Mutating a nanobody against a bacterial HPr domain

The target is a bacterial HPr domain-containing protein.

Target sequence: MVEKEIWVENRLGLHARPAAQVAQLAQKFDGDIILEKDGARVNARDLLALLALDCPQGTRLVLRAIGPQAQEAAAAIFSLFARKFGEK

Starting nanobody, numbered sequentially along the chain: QVQLVESGGGLVQAGGSLRLSCAASGSISGINLVGWYRQAPGKQRELVAAINSSGRTFYADSVKGRFTISRDNAKNTVYLQMNSLKPGDTAVYYCNLLKILRGSEEDYWGQGTQVTVSS

Computed backbone of the complex, before any changes:
Amino acid sequence: MVEKEIWVENRLGLHARPAAQVAQLAQKFDGDIILEKDGARVNARDLLALLALDCPQGTRLVLRAIGPQAQEAAAAIFSLFARKFGEK
Amino acid sequence: QVQLVESGGGLVQAGGSLRLSCAASGSISGINLVGWYRQAPGKQRELVAAINSSGRTFYADSVKGRFTISRDNAKNTVYLQMNSLKPGDTAVYYCNLLKILRGSEEDYWGQGTQVTVSS
Repeated sequence: MVEKEIWVENRLGLHARPAAQVAQLAQKFDGDIILEKDGARVNARDLLALLALDCPQGTRLVLRAIGPQAQEAAAAIFSLFARKFGEK
Repeated sequence: QVQLVESGGGLVQAGGSLRLSCAASGSISGINLVGWYRQAPGKQRELVAAINSSGRTFYADSVKGRFTISRDNAKNTVYLQMNSLKPGDTAVYYCNLLKILRGSEEDYWGQGTQVTVSS
């Protein structure tokens, strides 16, 4: 299992477009990929659940990746957040 | 390319109703997710309601039971029915349409429409 802290750094937060980027990226990997905010856990492949998590700019999340591709998945999703989803 | 025009905002007394419309310049039948967001002065933009292509919905707790999101593909229009309005619902409301393509994600935002709820 790979566990990483990540932050939502773009101005609009984890709205529809970034959430779709996370979901689409997560679908490229086997295993479980979970995002957690304040104890609430969601499947990173579920766009609507990601939106429901309500993650404005500055939100701290915990990324958990489990399975044979956990390192690759965690690195990819971490990088996507670090790049601010290609947004300001 | 889709352009969005929001309408239906305005001033309303607490307890009243408004219906926001978001008219799209093209077909919305291929849209993966429709969302309504709001932003009050000094606050961050927040998701109010969303509906996906299969009809699954989300509502923020603050509006649940009072607001209803819907879409009319024949008219290429998305709606937010807002009932039992409260002063805390005062904000600029934005519609957002998300289209997922192979390996890319495109979204479209309206210009926003002001909703003001007086006590």

All structures and binding outcomes here come from computed predictions, not from measurements.

The first design, I100H + E105G, comes out far behind the starting nanobody in the prediction. In the nanobody's CDR3 loop, Ile100 packs against target Ala20 and Gln24, while Glu105 lies against Ala20 and Gln21 and makes a backbone hydrogen bond with Arg17. Histidine is more polar than isoleucine and glycine has no side chain, so the pair may loosen the loop's hold on this helix. No reliable binding position emerges, and the starting nanobody remains the current lead.

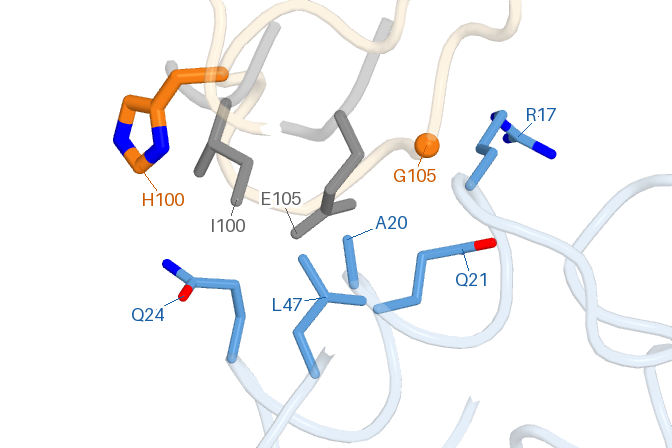
I100H + E105G overlaid on the earlier pose near target Arg17, Ala20, Gln21 and Gln24, with old side chains gray, new ones orange and target residues blue. Dashes in these pictures mark polar contacts in a single prediction; only those that persist from model to model count as bonds in the text.

L33W + R56Y is strongly disfavored by the calculation. Leu33 in CDR1 sits against target Leu47 and Leu51, and Arg56 in CDR2 touches Leu48 and forms a salt bridge with Asp46. Tryptophan may crowd the leucines, and tyrosine cannot form that bridge, but with no dependable pose neither explanation can be checked.

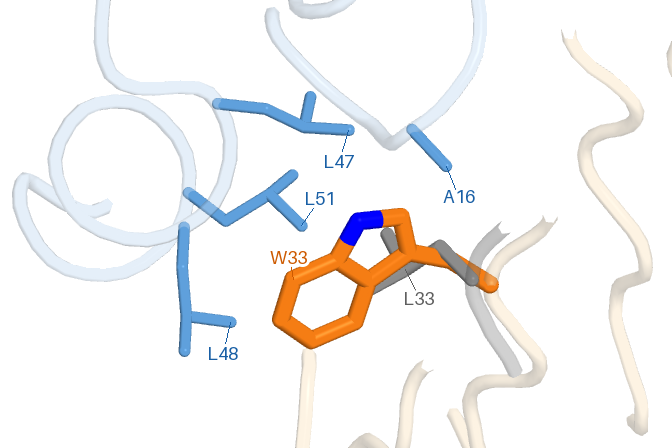
L33W overlaid on the earlier pose, by target Leu47, Leu48 and Leu51.

With I100V + E106S, predicted affinity holds about steady, and the current lead stays. The shorter Val100 still reaches target Gln24 but loses Ala20, and framework Trp109 loses its contact with target His15. CDR3 position 106 has no lasting contact as either glutamate or serine. The full reach of Ile100 therefore seems dispensable.

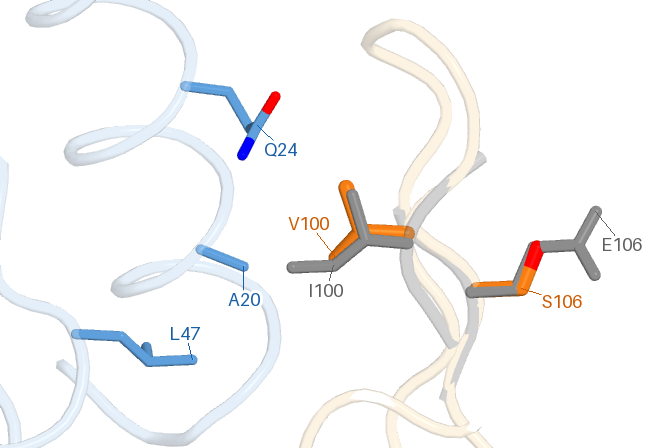
I100V + E106S beside target Ala20 and Gln24.

Predicted affinity falls sharply with L98G + E105I + D107S. All of these CDR3 positions meet target Arg17: Leu98 packs against it along with Ala16 and Ala20, Glu105 supplies the backbone hydrogen bond, and Asp107 rests against it. Removing a leucine side chain and two negative charges near an arginine is plausibly costly, and the model finds no convincing placement.

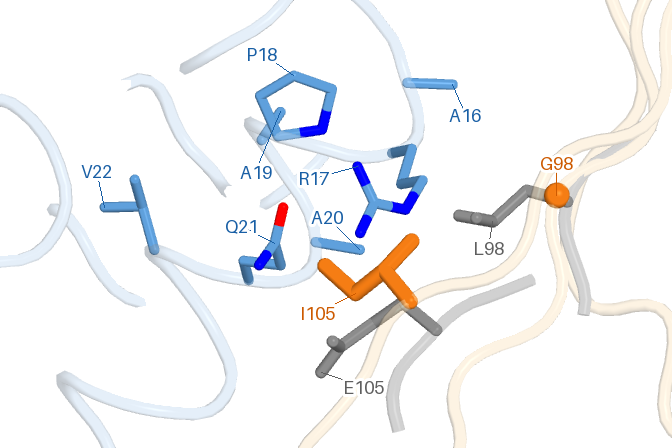
L98G + E105I overlaid on the earlier pose, by target Ala16, Arg17, Ala20 and Gln21.

L33F + F58K + D107S is expected to be a much weaker binder. Phe58 in CDR2 covers target Leu48 and Ala52, a nonpolar surface where lysine would bring a charge. The design also enlarges the side chain facing target Leu47 and removes the acid beside Arg17. Its pose is uncertain, and the loss cannot be assigned to any one mutation.

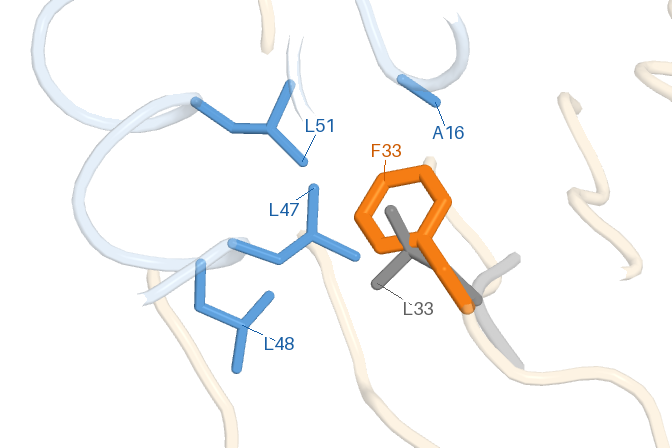
L33F near target Ala16, Leu47, Leu48 and Leu51.

The calculation disfavors L33V + F58Y. Both are modest changes facing the target's leucine-rich patch. Valine may fall short of Leu47 and Leu51, and tyrosine adds a hydroxyl to the ring that lay on Leu48 and Ala52. Even this conservative pair leaves the binding position unresolved.

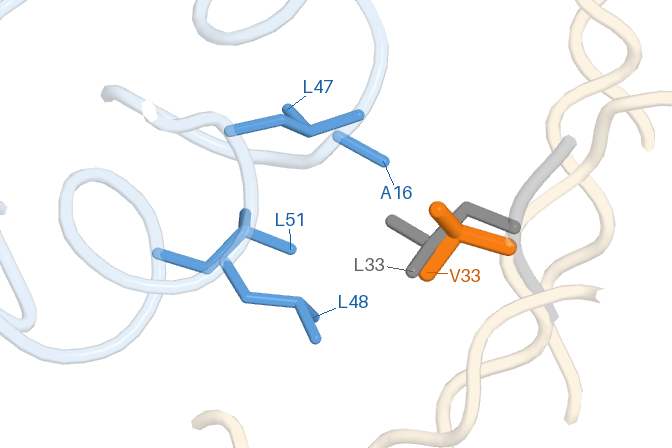
L33V near target Leu47, Leu48 and Leu51.

R56A + F58W falls well behind in the prediction. Alanine gives up the salt bridge to target Asp46 and most of the side chain that touched Leu48, while tryptophan puts a larger ring over Leu48 and Ala52. The new shape may fit poorly, though there is no trustworthy pose to confirm it.

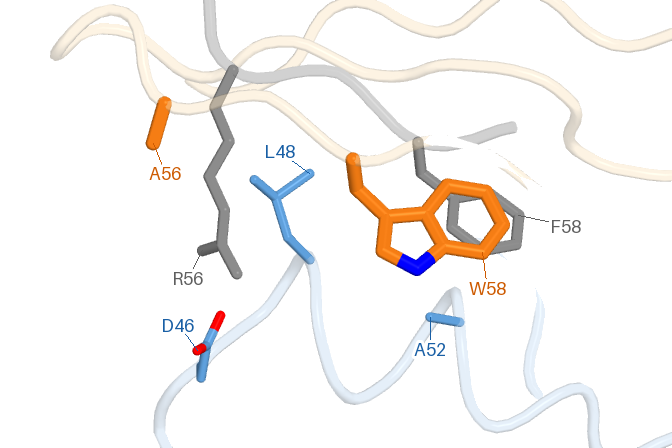
R56A + F58W beside target Asp46, Leu48 and Ala52.

N96T + I100M is predicted to be harmful. Asn96 in CDR3 only grazes target Ala16, and methionine keeps the hydrophobic character of Ile100 beside Ala20 and Gln24. The nanobody nevertheless loses its well-defined placement, which the old contacts do not explain.

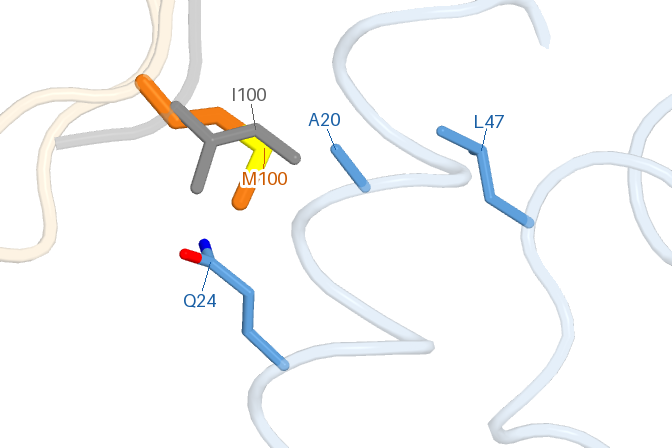
I100M beside target Ala20 and Gln24.

For R56K + T57I + D107V, predicted affinity drops steeply. Lysine keeps the positive charge near target Asp46 but lacks arginine's broad hydrogen-bonding group, and neighboring Thr57 in CDR2 only brushes Leu48. Valine replaces the acid beside target Arg17 with a nonpolar branch, perhaps a poor match there. No firm pose is obtained.

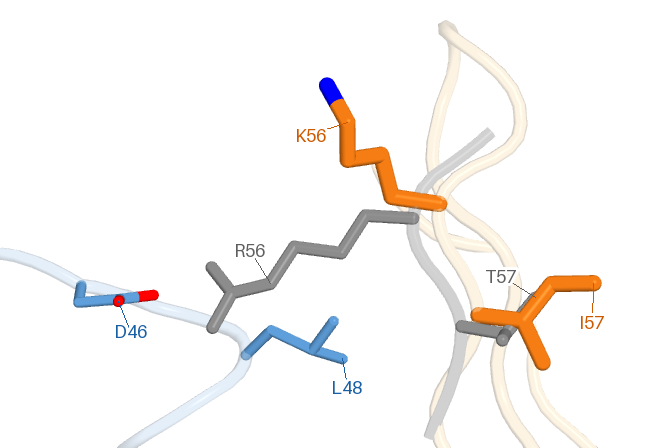
R56K + T57I overlaid on the earlier pose, by target Asp46 and Leu48.

R56V + F58R comes out far ahead in the prediction and becomes the current lead. Val56 keeps the contact with target Leu48 but gives up the salt bridge to Asp46. Arg58 also packs against Leu48, presumably through its hydrocarbon stem, and no longer reaches Ala52. These contacts do not explain so large a gain, but they show that neither the bridge nor an aromatic ring at 58 is required in the model.

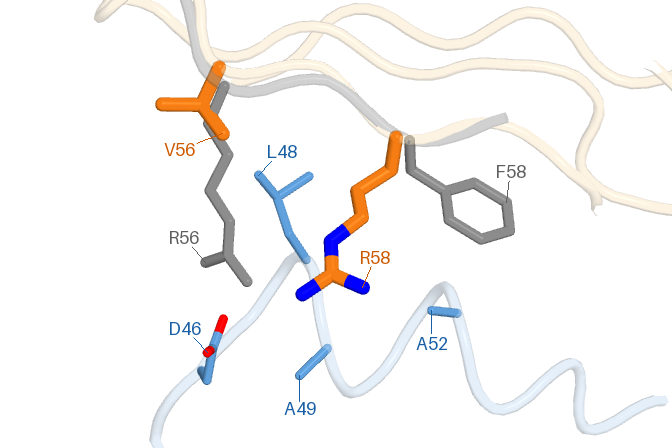
R56V + F58R beside target Asp46, Leu48 and Ala52.

Against this new lead, L98I + I100E + D107Y is predicted to be very harmful. Isoleucine branches closer to the backbone than Leu98, which may disturb packing on target Ala16 and Arg17. Glutamate brings a charge next to Ala20, and tyrosine replaces the small acid at Arg17 with a bulky ring. The model cannot settle on a pose.

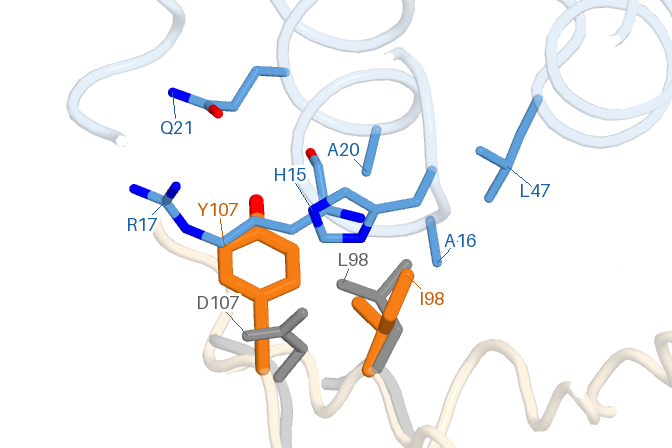
L98I + D107Y overlaid on the earlier pose, by target Ala16, Arg17 and Ala20.

The calculation heavily disfavors L33Y + N52M + E105Y. In the current lead, Leu33 packs against target Leu47, Asn52 in CDR2 skims Leu48, and Glu105 lies along Arg17, Ala20 and Gln21. Every replacement is larger, so crowding is a reasonable guess, although the new contacts cannot be read with confidence.

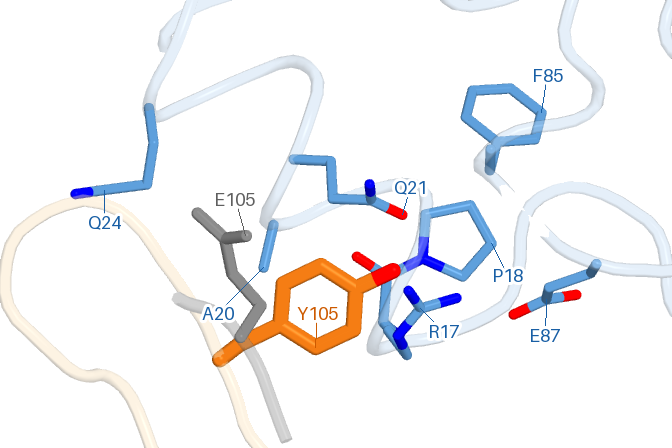
E105Y overlaid on the earlier pose, by target Arg17, Ala20 and Gln21.

L33I + E105R + D107Y is also expected to bind much more weakly. Isoleucine reshapes the side chain facing target Leu47. The other mutations remove two acids near target Arg17 and add a positive charge that could repel it. Again no reliable pose results.

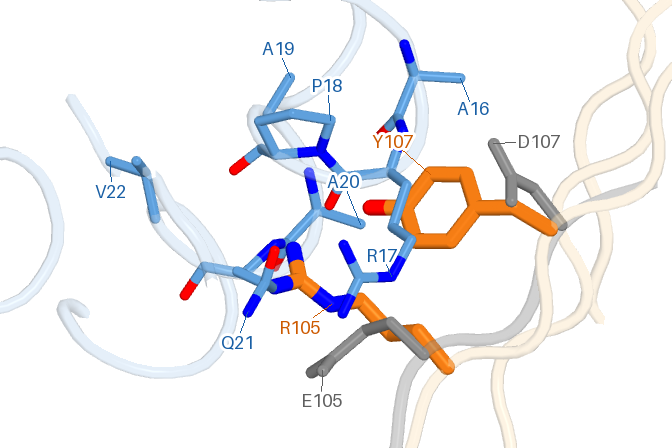
E105R + D107Y overlaid on the earlier pose, by target Arg17, Ala20 and Gln21.

Predicted affinity rises with R58L + I100S + E105L, which becomes the current lead. Leu58 keeps target Leu48 and adds Leu51 and Ala52, a natural match of nonpolar surfaces. Ser100 makes no steady contact, but Leu105 now spans Ala20, Gln21 and Gln24, apparently taking over from Ile100. The backbone hydrogen bond from position 105 to Arg17 disappears, and the nanobody's Gly103 gains one to target Gln24. Either leucine, or the shift in the loop's contacts, could account for the gain.

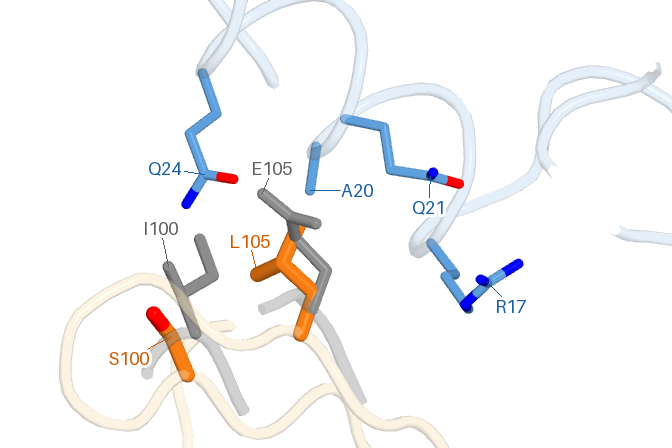
I100S + E105L beside target Arg17, Ala20, Gln21 and Gln24.

L58F + L98D + L105F trails the current lead by a wide margin in the prediction, with no dependable pose. Rigid rings replace the leucines on the target's Leu48 and Ala20 patches, and aspartate puts a charge where Leu98 packed against Ala16 and Arg17. Phe58 was compatible with the starting pose, so suspicion falls more on the CDR3 mutations, though none is tested alone.

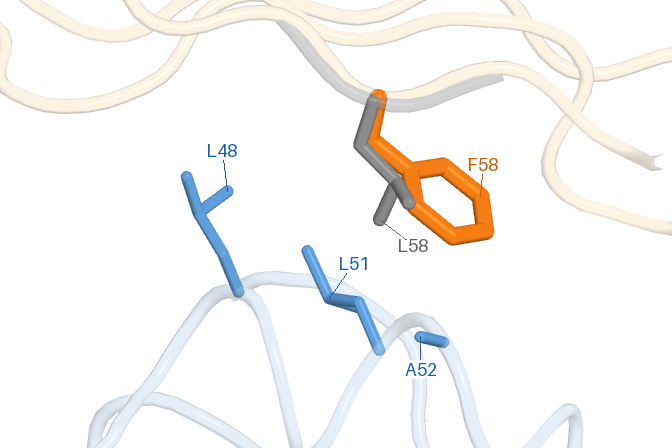
L58F overlaid on the earlier pose, by target Leu48, Leu51 and Ala52.

N32H + V56R is favored by the calculation and becomes the current lead. In CDR1, Asn32 had no steady contact, whereas His32 lightly touches target Leu47. The restored Arg56 packs against Leu48, as valine did, without recovering the salt bridge to Asp46. Such small contact changes leave the gain largely unexplained, but arginine at 56 is evidently acceptable in this setting.

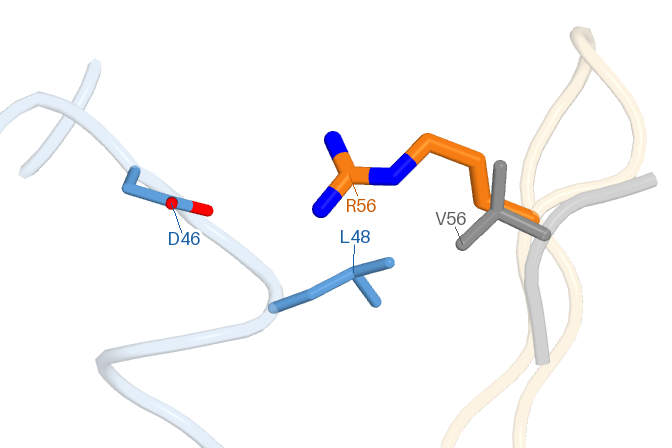
V56R beside target Asp46 and Leu48.

This last design is the best overall. It differs from the start by N32H + F58L + I100S + E105L, has a confidently modelled interface, and is expected to be a much stronger binder.

Final sequence: QVQLVESGGGLVQAGGSLRLSCAASGSISGIHLVGWYRQAPGKQRELVAAINSSGRTLYADSVKGRFTISRDNAKNTVYLQMNSLKPGDTAVYYCNLLKSLRGSLEDYWGQGTQVTVSS

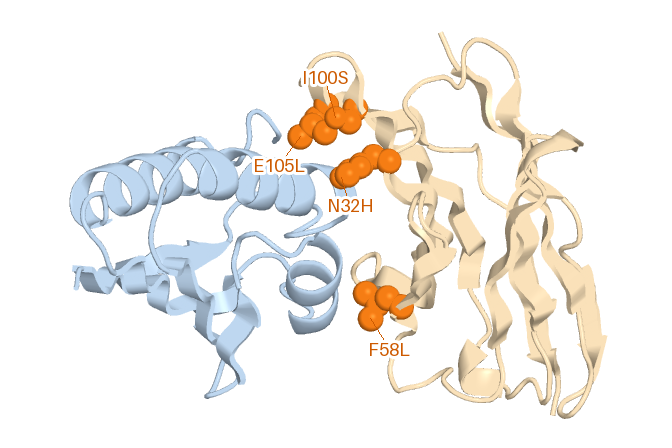
The final complex, with the target pale blue, the nanobody pale orange and side chains that differ from the start as orange spheres.

The predictions favor a nanobody that covers two helical patches, largely with leucines. On one, its Leu58 covers target Leu48, Leu51 and Ala52, and its Leu33 meets Leu47 while reaching across to Ala16. Position 56 packs against target Leu48 as either valine or arginine, with no need for a salt bridge.

On the other patch, the nanobody's Leu98 packs against target Ala16 and Arg17, Asp107 sits against Arg17, and Leu105 covers Ala20, Gln21 and Gln24. Gly103 adds its backbone hydrogen bond to target Gln24, and with Leu105 present, position 100 can be small. The unmutated framework completes the interface: Tyr37 packs on target His15 and hydrogen-bonds to the Ala16 backbone, Arg45 touches Leu12, and Trp109 meets Leu12 and His15.

The calculations favor keeping the nanobody's Leu33, Leu98 and Asp107, since every design that replaces one falls behind. They also discourage introducing aromatic rings at 33, 58, 105 or 107, and positive charge near target Arg17. Because these mutations always come in combination, the warnings are patterns rather than verdicts on single residues.